Side-chain chemistry at a nanobody interface with the toxin HicA

A mostly helical surface that mixes hydrophobic side chains with polar and charged ones poses a double problem: a binder must cover the former closely while supplying partners for the latter. The bacterial toxin HicA presented such a surface to the nanobody examined here. All structures were computed, and each effect on binding was a judgement drawn from a model's assessment of the interface, with nothing measured.

Target sequence: MHVVARIDKTVAAMRNAPQNISYNDLHSVCVHFFGEPRQSGTSHAVFKTPWPGDPRVNIQKSKGGKAKPYQVRQVLKAIDKLNEEQT

Starting nanobody: QVQLVQSGGGLVQAGGSLRLSCAASVRKFRIYIMGWYRQAPGKQRELVADITSNGNTEYADSGKGRFTISRDNAKNTVYLQMNRLKPEDTAVYYCHARLAGLPGNDAWGQGTQVTVSS

Modelled complex:
Amino acid sequence: MHVVARIDKTVAAMRNAPQNISYNDLHSVCVHFFGEPRQSGTSHAVFKTPWPGDPRVNIQKSKGGKAKPYQVRQVLKAIDKLNEEQT
Amino acid sequence: QVQLVQSGGGLVQAGGSLRLSCAASVRKFRIYIMGWYRQAPGKQRELVADITSNGNTEYADSGKGRFTISRDNAKNTVYLQMNRLKPEDTAVYYCHARLAGLPGNDAWGQGTQVTVSS
């Protein structure tokens, strides 16, 4: 369905083209995996992770409403770490 | 490794209500997308409803307006409230769990029979 399929599509797009991810889509993915941000504004958000240190989950909006590519890649590392801990 | 324990279901007259429950045996329940599927005799398993960690929901047209999915992350439990049941709702209902962005990680409950008599 639309909400569930959109999260899957966004994660796949993050892997494929991190430079092309909207901030709003990245924010939605982060909320799904890490919950509500512990700090946020209109153009940035900081999320809590269940581990100390890196990878951290911080996202910032770039011009054009896109997320910063290196933060997209950092979020992917955090998602992968979270999923691996489910084994 | 993910175990889904279903409860609820049974026989009910048309117009009646049932509430299905599913408890998940996982460490990080909140990151799972939870859902309910059903399979009627001679038909393929179909989505009924799903719900993300932040409570966003989607419903199949067949149950929209009559069925409500909800989750309690503190109890690792997802629910399906089914109201105004019809004979065509008769099916085996399955709890489902998956992680977004990780294909092939689906987990299924054993299923519970819901039978709606006319």
């Amino acid at each position: 369905m639309h909400v569930v399929a959109r999260i899957d599509k966004t994660v796949a797009a993050m892997r494929n083209a991190p430079q092309n991810i909207s901030y709003n889509d990245l924010h939605s993915v982060c909320v799904h995996f890490f919950g509500e941000p512990r700090q946020s504004g209109t153009s940035h958000a900081v999320f809590k992770t269940p581990w100390p240190g890196d990878p951290r989950v911080n996202i910032q909006k770039s011009k054009g409403g896109k997320a910063k590519p290196y933060q997209v890649r950092q979020v992917l590392k955090a998602i992968d770490k979270l999923n691996e801990e489910q084994t | 490794q993910v175990q889904l324990v279903q409860s609820g279901g049974g026989l009910v007259q048309a117009g009646g209500s049932l509430r299905l429950s599913c408890a998940a045996s996982v460490r990080k329940f909140r990151i799972y997308i939870m859902g309910w599927y059903r399979q009627a005799p001679g038909k393929q398993r179909e989505l009924v409803a799903d719900i993300t960690s932040n409570g966003n929901t989607e419903y199949a047209d067949s149950g929209k307006g009559r069925f409500t999915i909800s989750r309690d992350n503190a109890k690792n439990t997802v629910y399906l409230q089914m109201n105004r049941l019809k004979p065509e709702d008769t099916a085996v209902y399955y709890c489902h769990a998956r992680l977004a962005g990780l294909p092939g990680n689906d987990a299924w409950g054993q299923g519970t029979q819901v039978t709606v008599s006319s």

Residues were numbered sequentially along each chain, without an antibody numbering scheme. Each variant was made from, and compared with, the best design so far, termed the working design.

1. Substituting N to F at position 105, in CDR3, was predicted to strengthen binding. The asparagine had no persistent contact, whereas the phenylalanine lay against target T87, plausibly covering its methyl group. Other contacts shifted too: binder A100 gained a backbone hydrogen bond to target N83, while binder S53 lost a hydrogen bond to target H32. This variant became the working design.

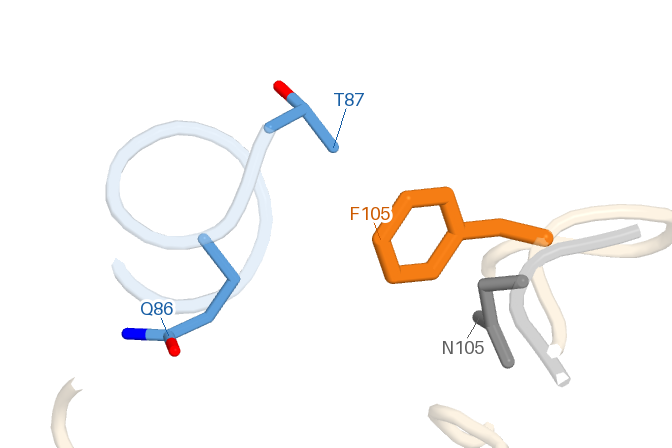
N to F at position 105 near target Q86 and T87, with the old side chain gray, the new one orange and target residues blue. Here and below, any dashes link polar atoms that lie close in one sampled model; the text follows the consensus of the predictions, so the two can differ.

2. With T to S at position 52, in CDR2, the nanobody was much less likely to bind, by the model. The threonine had rested against target V4, and the variant could not be placed reliably. Serine keeps the hydroxyl but lacks the methyl group, suggesting that this small hydrophobic contribution mattered.

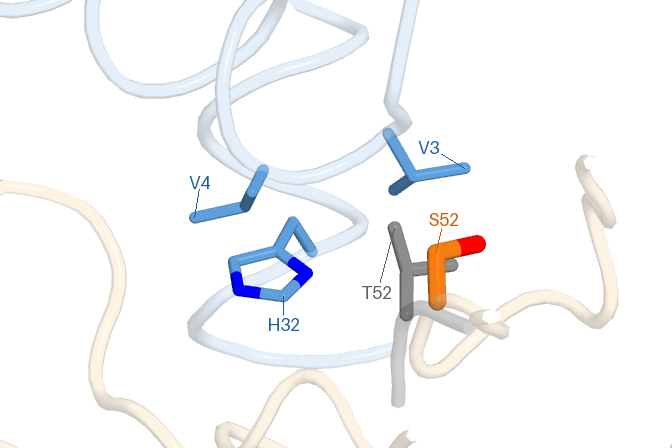
T to S at position 52, beside target V3, V4 and H32.

3. Two substitutions, I to V at position 33 in CDR1 and E to D at position 58 in CDR2, had a strongly negative predicted effect. The isoleucine had contacted target V4 and H32, and the glutamate target H2. Both side chains became a carbon shorter and no dependable complex emerged, but this variant could not separate their contributions.

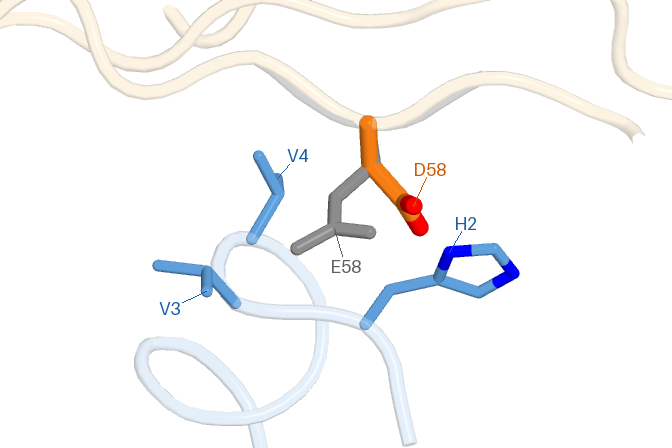
E to D at position 58 near target H2, V3 and V4, with the variant laid onto the earlier design's pose.

4. Changing I to T at position 33 was predicted to weaken binding greatly. The model could not settle on a binding mode. Threonine is smaller and more polar than isoleucine, and was probably a poor cover for target V4 and H32.

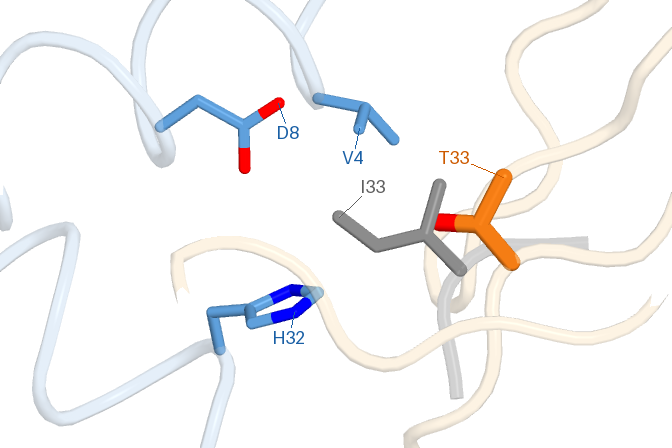
I to T at position 33, with target V4, D8 and H32.

5. For L to R at position 102, in CDR3, predicted binding was essentially unchanged. The leucine had only grazed target N83 and T87, while the arginine lay against T87. Tolerance of such different chemistry suggested a peripheral position, and the working design kept its leucine.

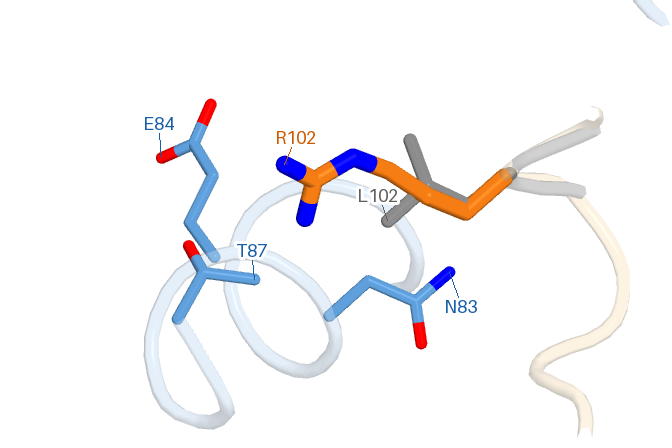
L to R at position 102, near target N83, E84 and T87.

6. The predicted effect of D to S at position 50, in CDR2, was negative. The aspartate had sat against target V4, and with serine the placement became uncertain. A carboxylate is no obvious partner for valine, so its bulk or a role in shaping the nanobody may have mattered more than its charge.

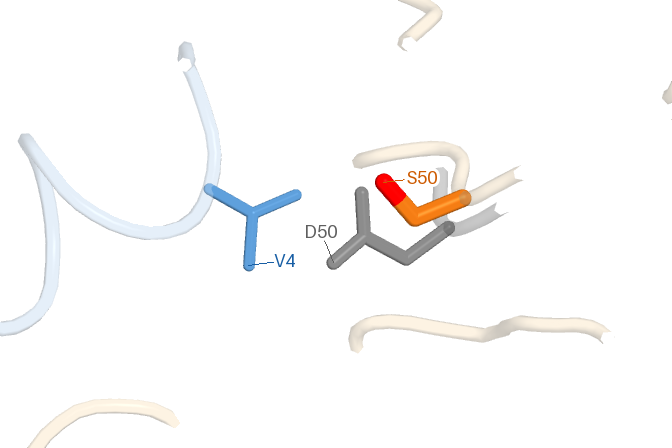
D to S at position 50, next to target V4.

7. Replacing I with P at position 31, in CDR1, made binding far less likely, by the model. The isoleucine had contacted target F33, L82 and Q86, while its backbone hydrogen-bonded to target H32. Proline offers less hydrophobic reach, lacks an amide hydrogen and constrains the loop, any of which could explain why no credible complex was found.

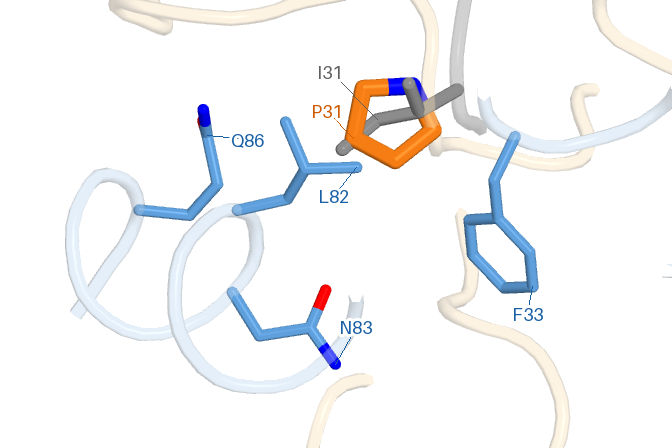
I to P at position 31, among target F33, L82, N83 and Q86.

8. Together, R to N at position 27 and K to N at position 28, both in CDR1, were predicted to strengthen binding. Position 27 kept its backbone hydrogen bond to target Q86. At position 28, the lysine's contact with target L82 gave way to light contact with L82 and Q86. Removing positive charge may have suited this basic toxin, but the contacts did not explain the gain, and neither substitution could be credited alone. Both were carried forward.

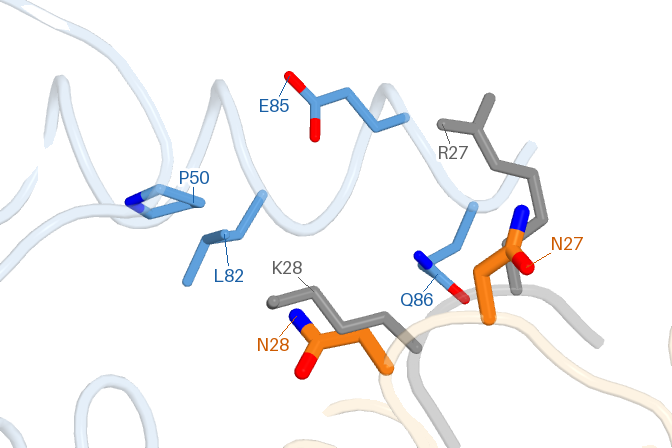
R to N at position 27 and K to N at position 28, near target P50, L82, E85 and Q86.

9. A large predicted loss of binding followed S to I at position 53, in CDR2. The serine had hydrogen-bonded to the backbone of target H32, and the variant had no well-defined pose. Isoleucine cannot make that side-chain bond, and its branched bulk may have crowded the site.

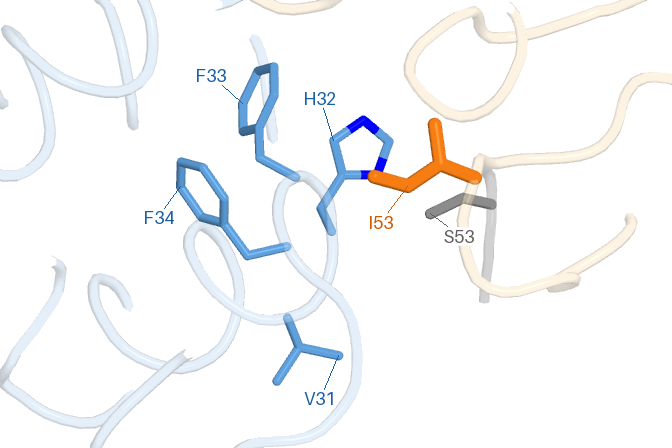
S to I at position 53, alongside target V31, H32, F33 and F34.

10. Exchanging N for F at position 28 left the nanobody less likely to bind, by the model. Where the asparagine had brushed target L82 and Q86, the ring pressed against P50, L82, E85 and Q86. Despite some gains nearby, binder I31 and L99 lost contact with target Q86, and binder D50 with target V4. Added bulk at the edge apparently unsettled the central packing.

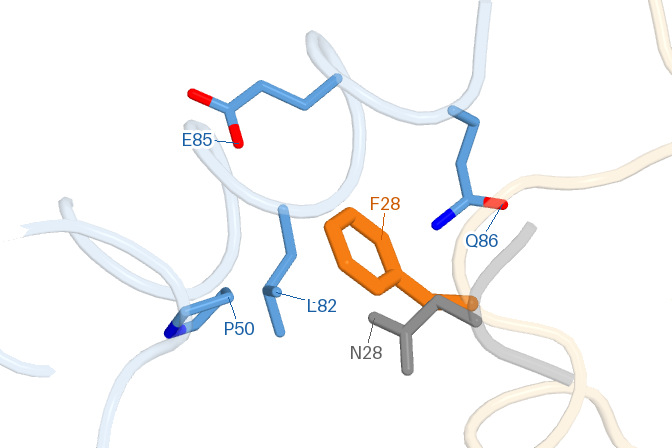
N to F at position 28, with target P50, L82, E85 and Q86.

11. The combination of E to L at position 58 and L to Q at position 102 was predicted to weaken binding severely. The glutamate had hydrogen-bonded to target H2 and the backbone of V3, which a leucine side chain cannot do. No reliable complex was obtained. Since position 102 lay only loosely against target N83 and T87 and had tolerated arginine, position 58 was the likelier, though unproven, cause.

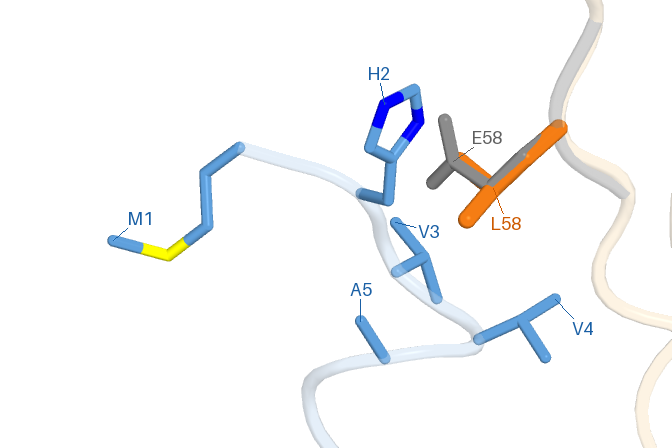
E to L at position 58 near target M1 through A5, with the variant laid onto the earlier design's pose.

12. Pairing S to E at position 53 with E to L at position 58 gave a sharply negative predicted effect. The original side chains had hydrogen-bonded to the target at H32 and at H2 and V3, respectively, and the variant's position on the toxin was unresolved. Either loss could have sufficed.

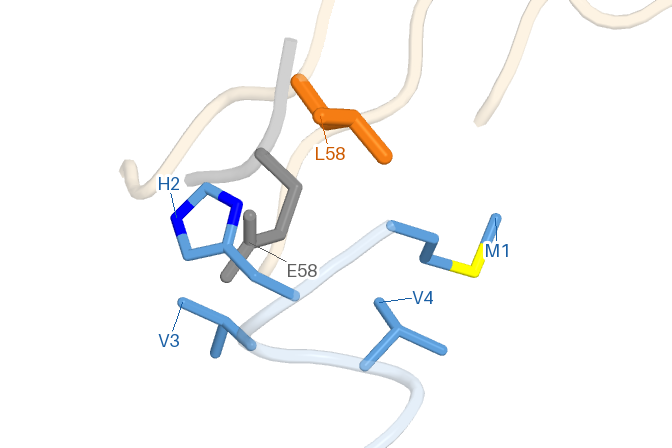
E to L at position 58, beside target M1, H2, V3 and V4.

13. Substituting I to Y at position 33 was predicted to weaken binding. Tyrosine still contacted target V4 and H32, and binder G101 gained a backbone hydrogen bond to target D8. However, binder I31 lost its backbone bond to target H32 and its contact with Q86, and binder D50 parted from target V4. With the smaller replacements, this suggested a space closely fitted to isoleucine.

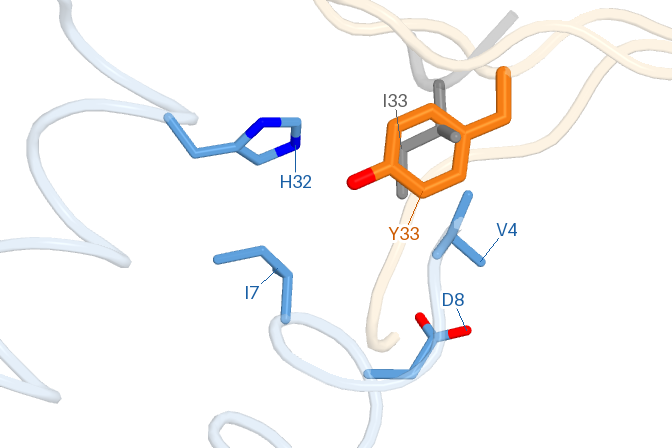
I to Y at position 33, with target V4, I7, D8 and H32.

14. The variant carrying R to I at position 98, in CDR3, was far less likely to bind, by the model. The arginine had formed a salt bridge with target D8. Isoleucine could offer that carboxylate neither charge nor hydrogen bonds, the probable reason that no stable placement was predicted.

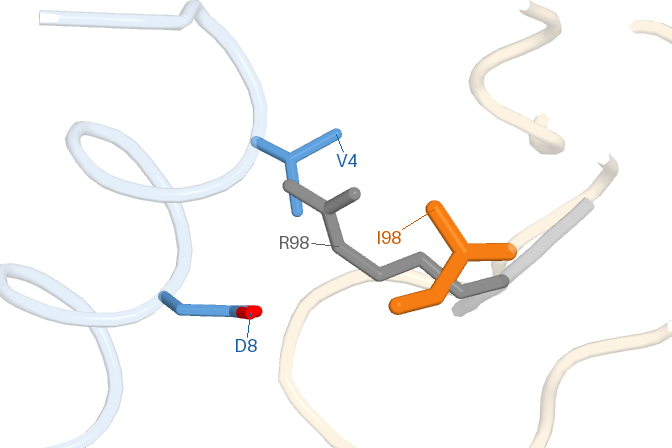
R to I at position 98, near target V4 and D8.

15. For T to L at position 57, in CDR2, the predicted effect was positive. Both residues made only glancing contact with target V4, and binder R30 lost its hydrogen bond to the backbone of target F33, so the contacts did not account for the improvement. The leucine entered the working design.

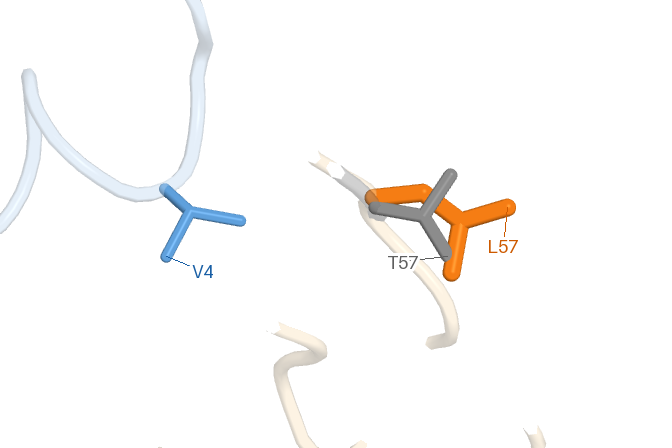
T to L at position 57, close to target V4.

16. On its own, E to D at position 58 was predicted to strengthen binding greatly. The glutamate had by then been resting against target H2 and V4. Aspartate contacted H2, V3 and V4 and hydrogen-bonded to the backbone of V3, V4 and A5. Amide groups at the start of a helix lack partners within it, and the shorter carboxylate appeared well placed to cap them. The substitution was retained. It also implicated valine 33 in the outcome of variant 3, although the background had since changed.

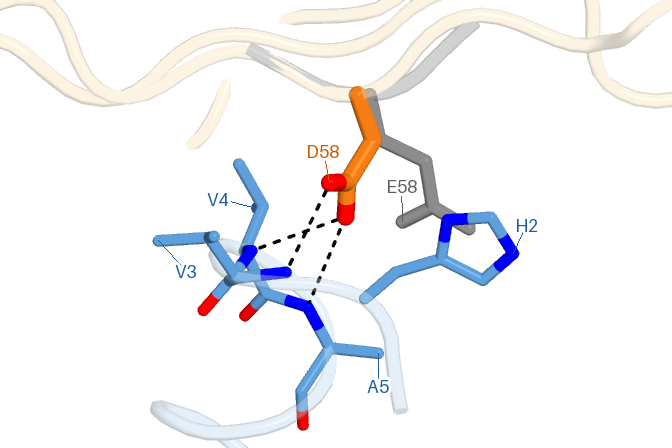
E to D at position 58, with target H2, V3, V4 and A5.

17. With N to K at position 28 and D to N at position 58, binding was much less likely, by the model. The pose shifted: the lysine had no lasting contact, and the new asparagine left the helix start and merely skimmed target H32. Binder I31 lost target L82, and binder Y32 lost target Q86. Removal of the capping charge was a plausible cause, but the lysine may have contributed.

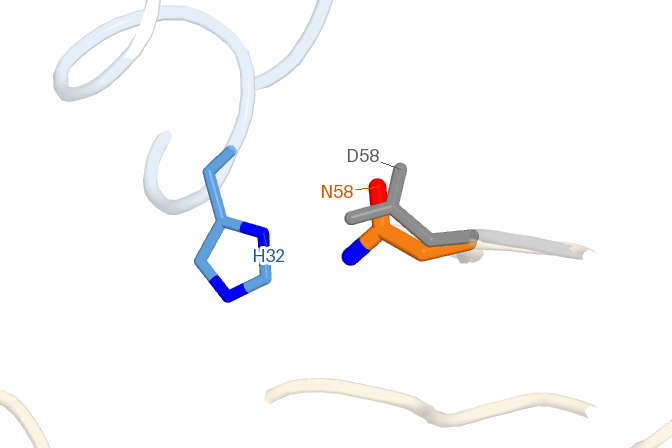
D to N at position 58 near target H32, with the old binder laid onto the new pose.

The best design overall was variant 16, carrying N27, N28, L57, D58 and F105. It had a confidently modelled interface and was predicted to bind far more strongly than the starting nanobody.

Final nanobody: QVQLVQSGGGLVQAGGSLRLSCAASVNNFRIYIMGWYRQAPGKQRELVADITSNGNLDYADSGKGRFTISRDNAKNTVYLQMNRLKPEDTAVYYCHARLAGLPGFDAWGQGTQVTVSS

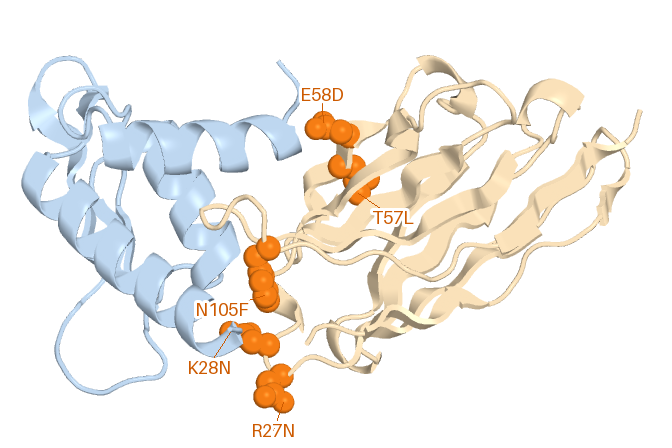
The final complex, with the target pale blue, the binder pale orange and side chains differing from the start as orange spheres.

For this site, the predictions favored a short carboxylate at binder position 58 to meet the target backbone from V3 to A5, and arginine at 98 to pair with target D8. They favored closely fitted packing around target V4 and H32 by binder I33 and T52, with binder D50 also against V4, and isoleucine at 31 against target F33, L82 and Q86. An aromatic ring at 105 suited target Q86 and T87. Asparagines at 27 and 28, as a pair, and leucine at 57 were preferred for less evident reasons, as was serine over isoleucine at 53, whose hydrogen bond was not evident in the final model. The predictions argued against trimming side chains at 33, 50 or 52, placing large rings at 28 or 33, introducing proline at 31, and removing the charge at 98 or, on less direct evidence, at 58.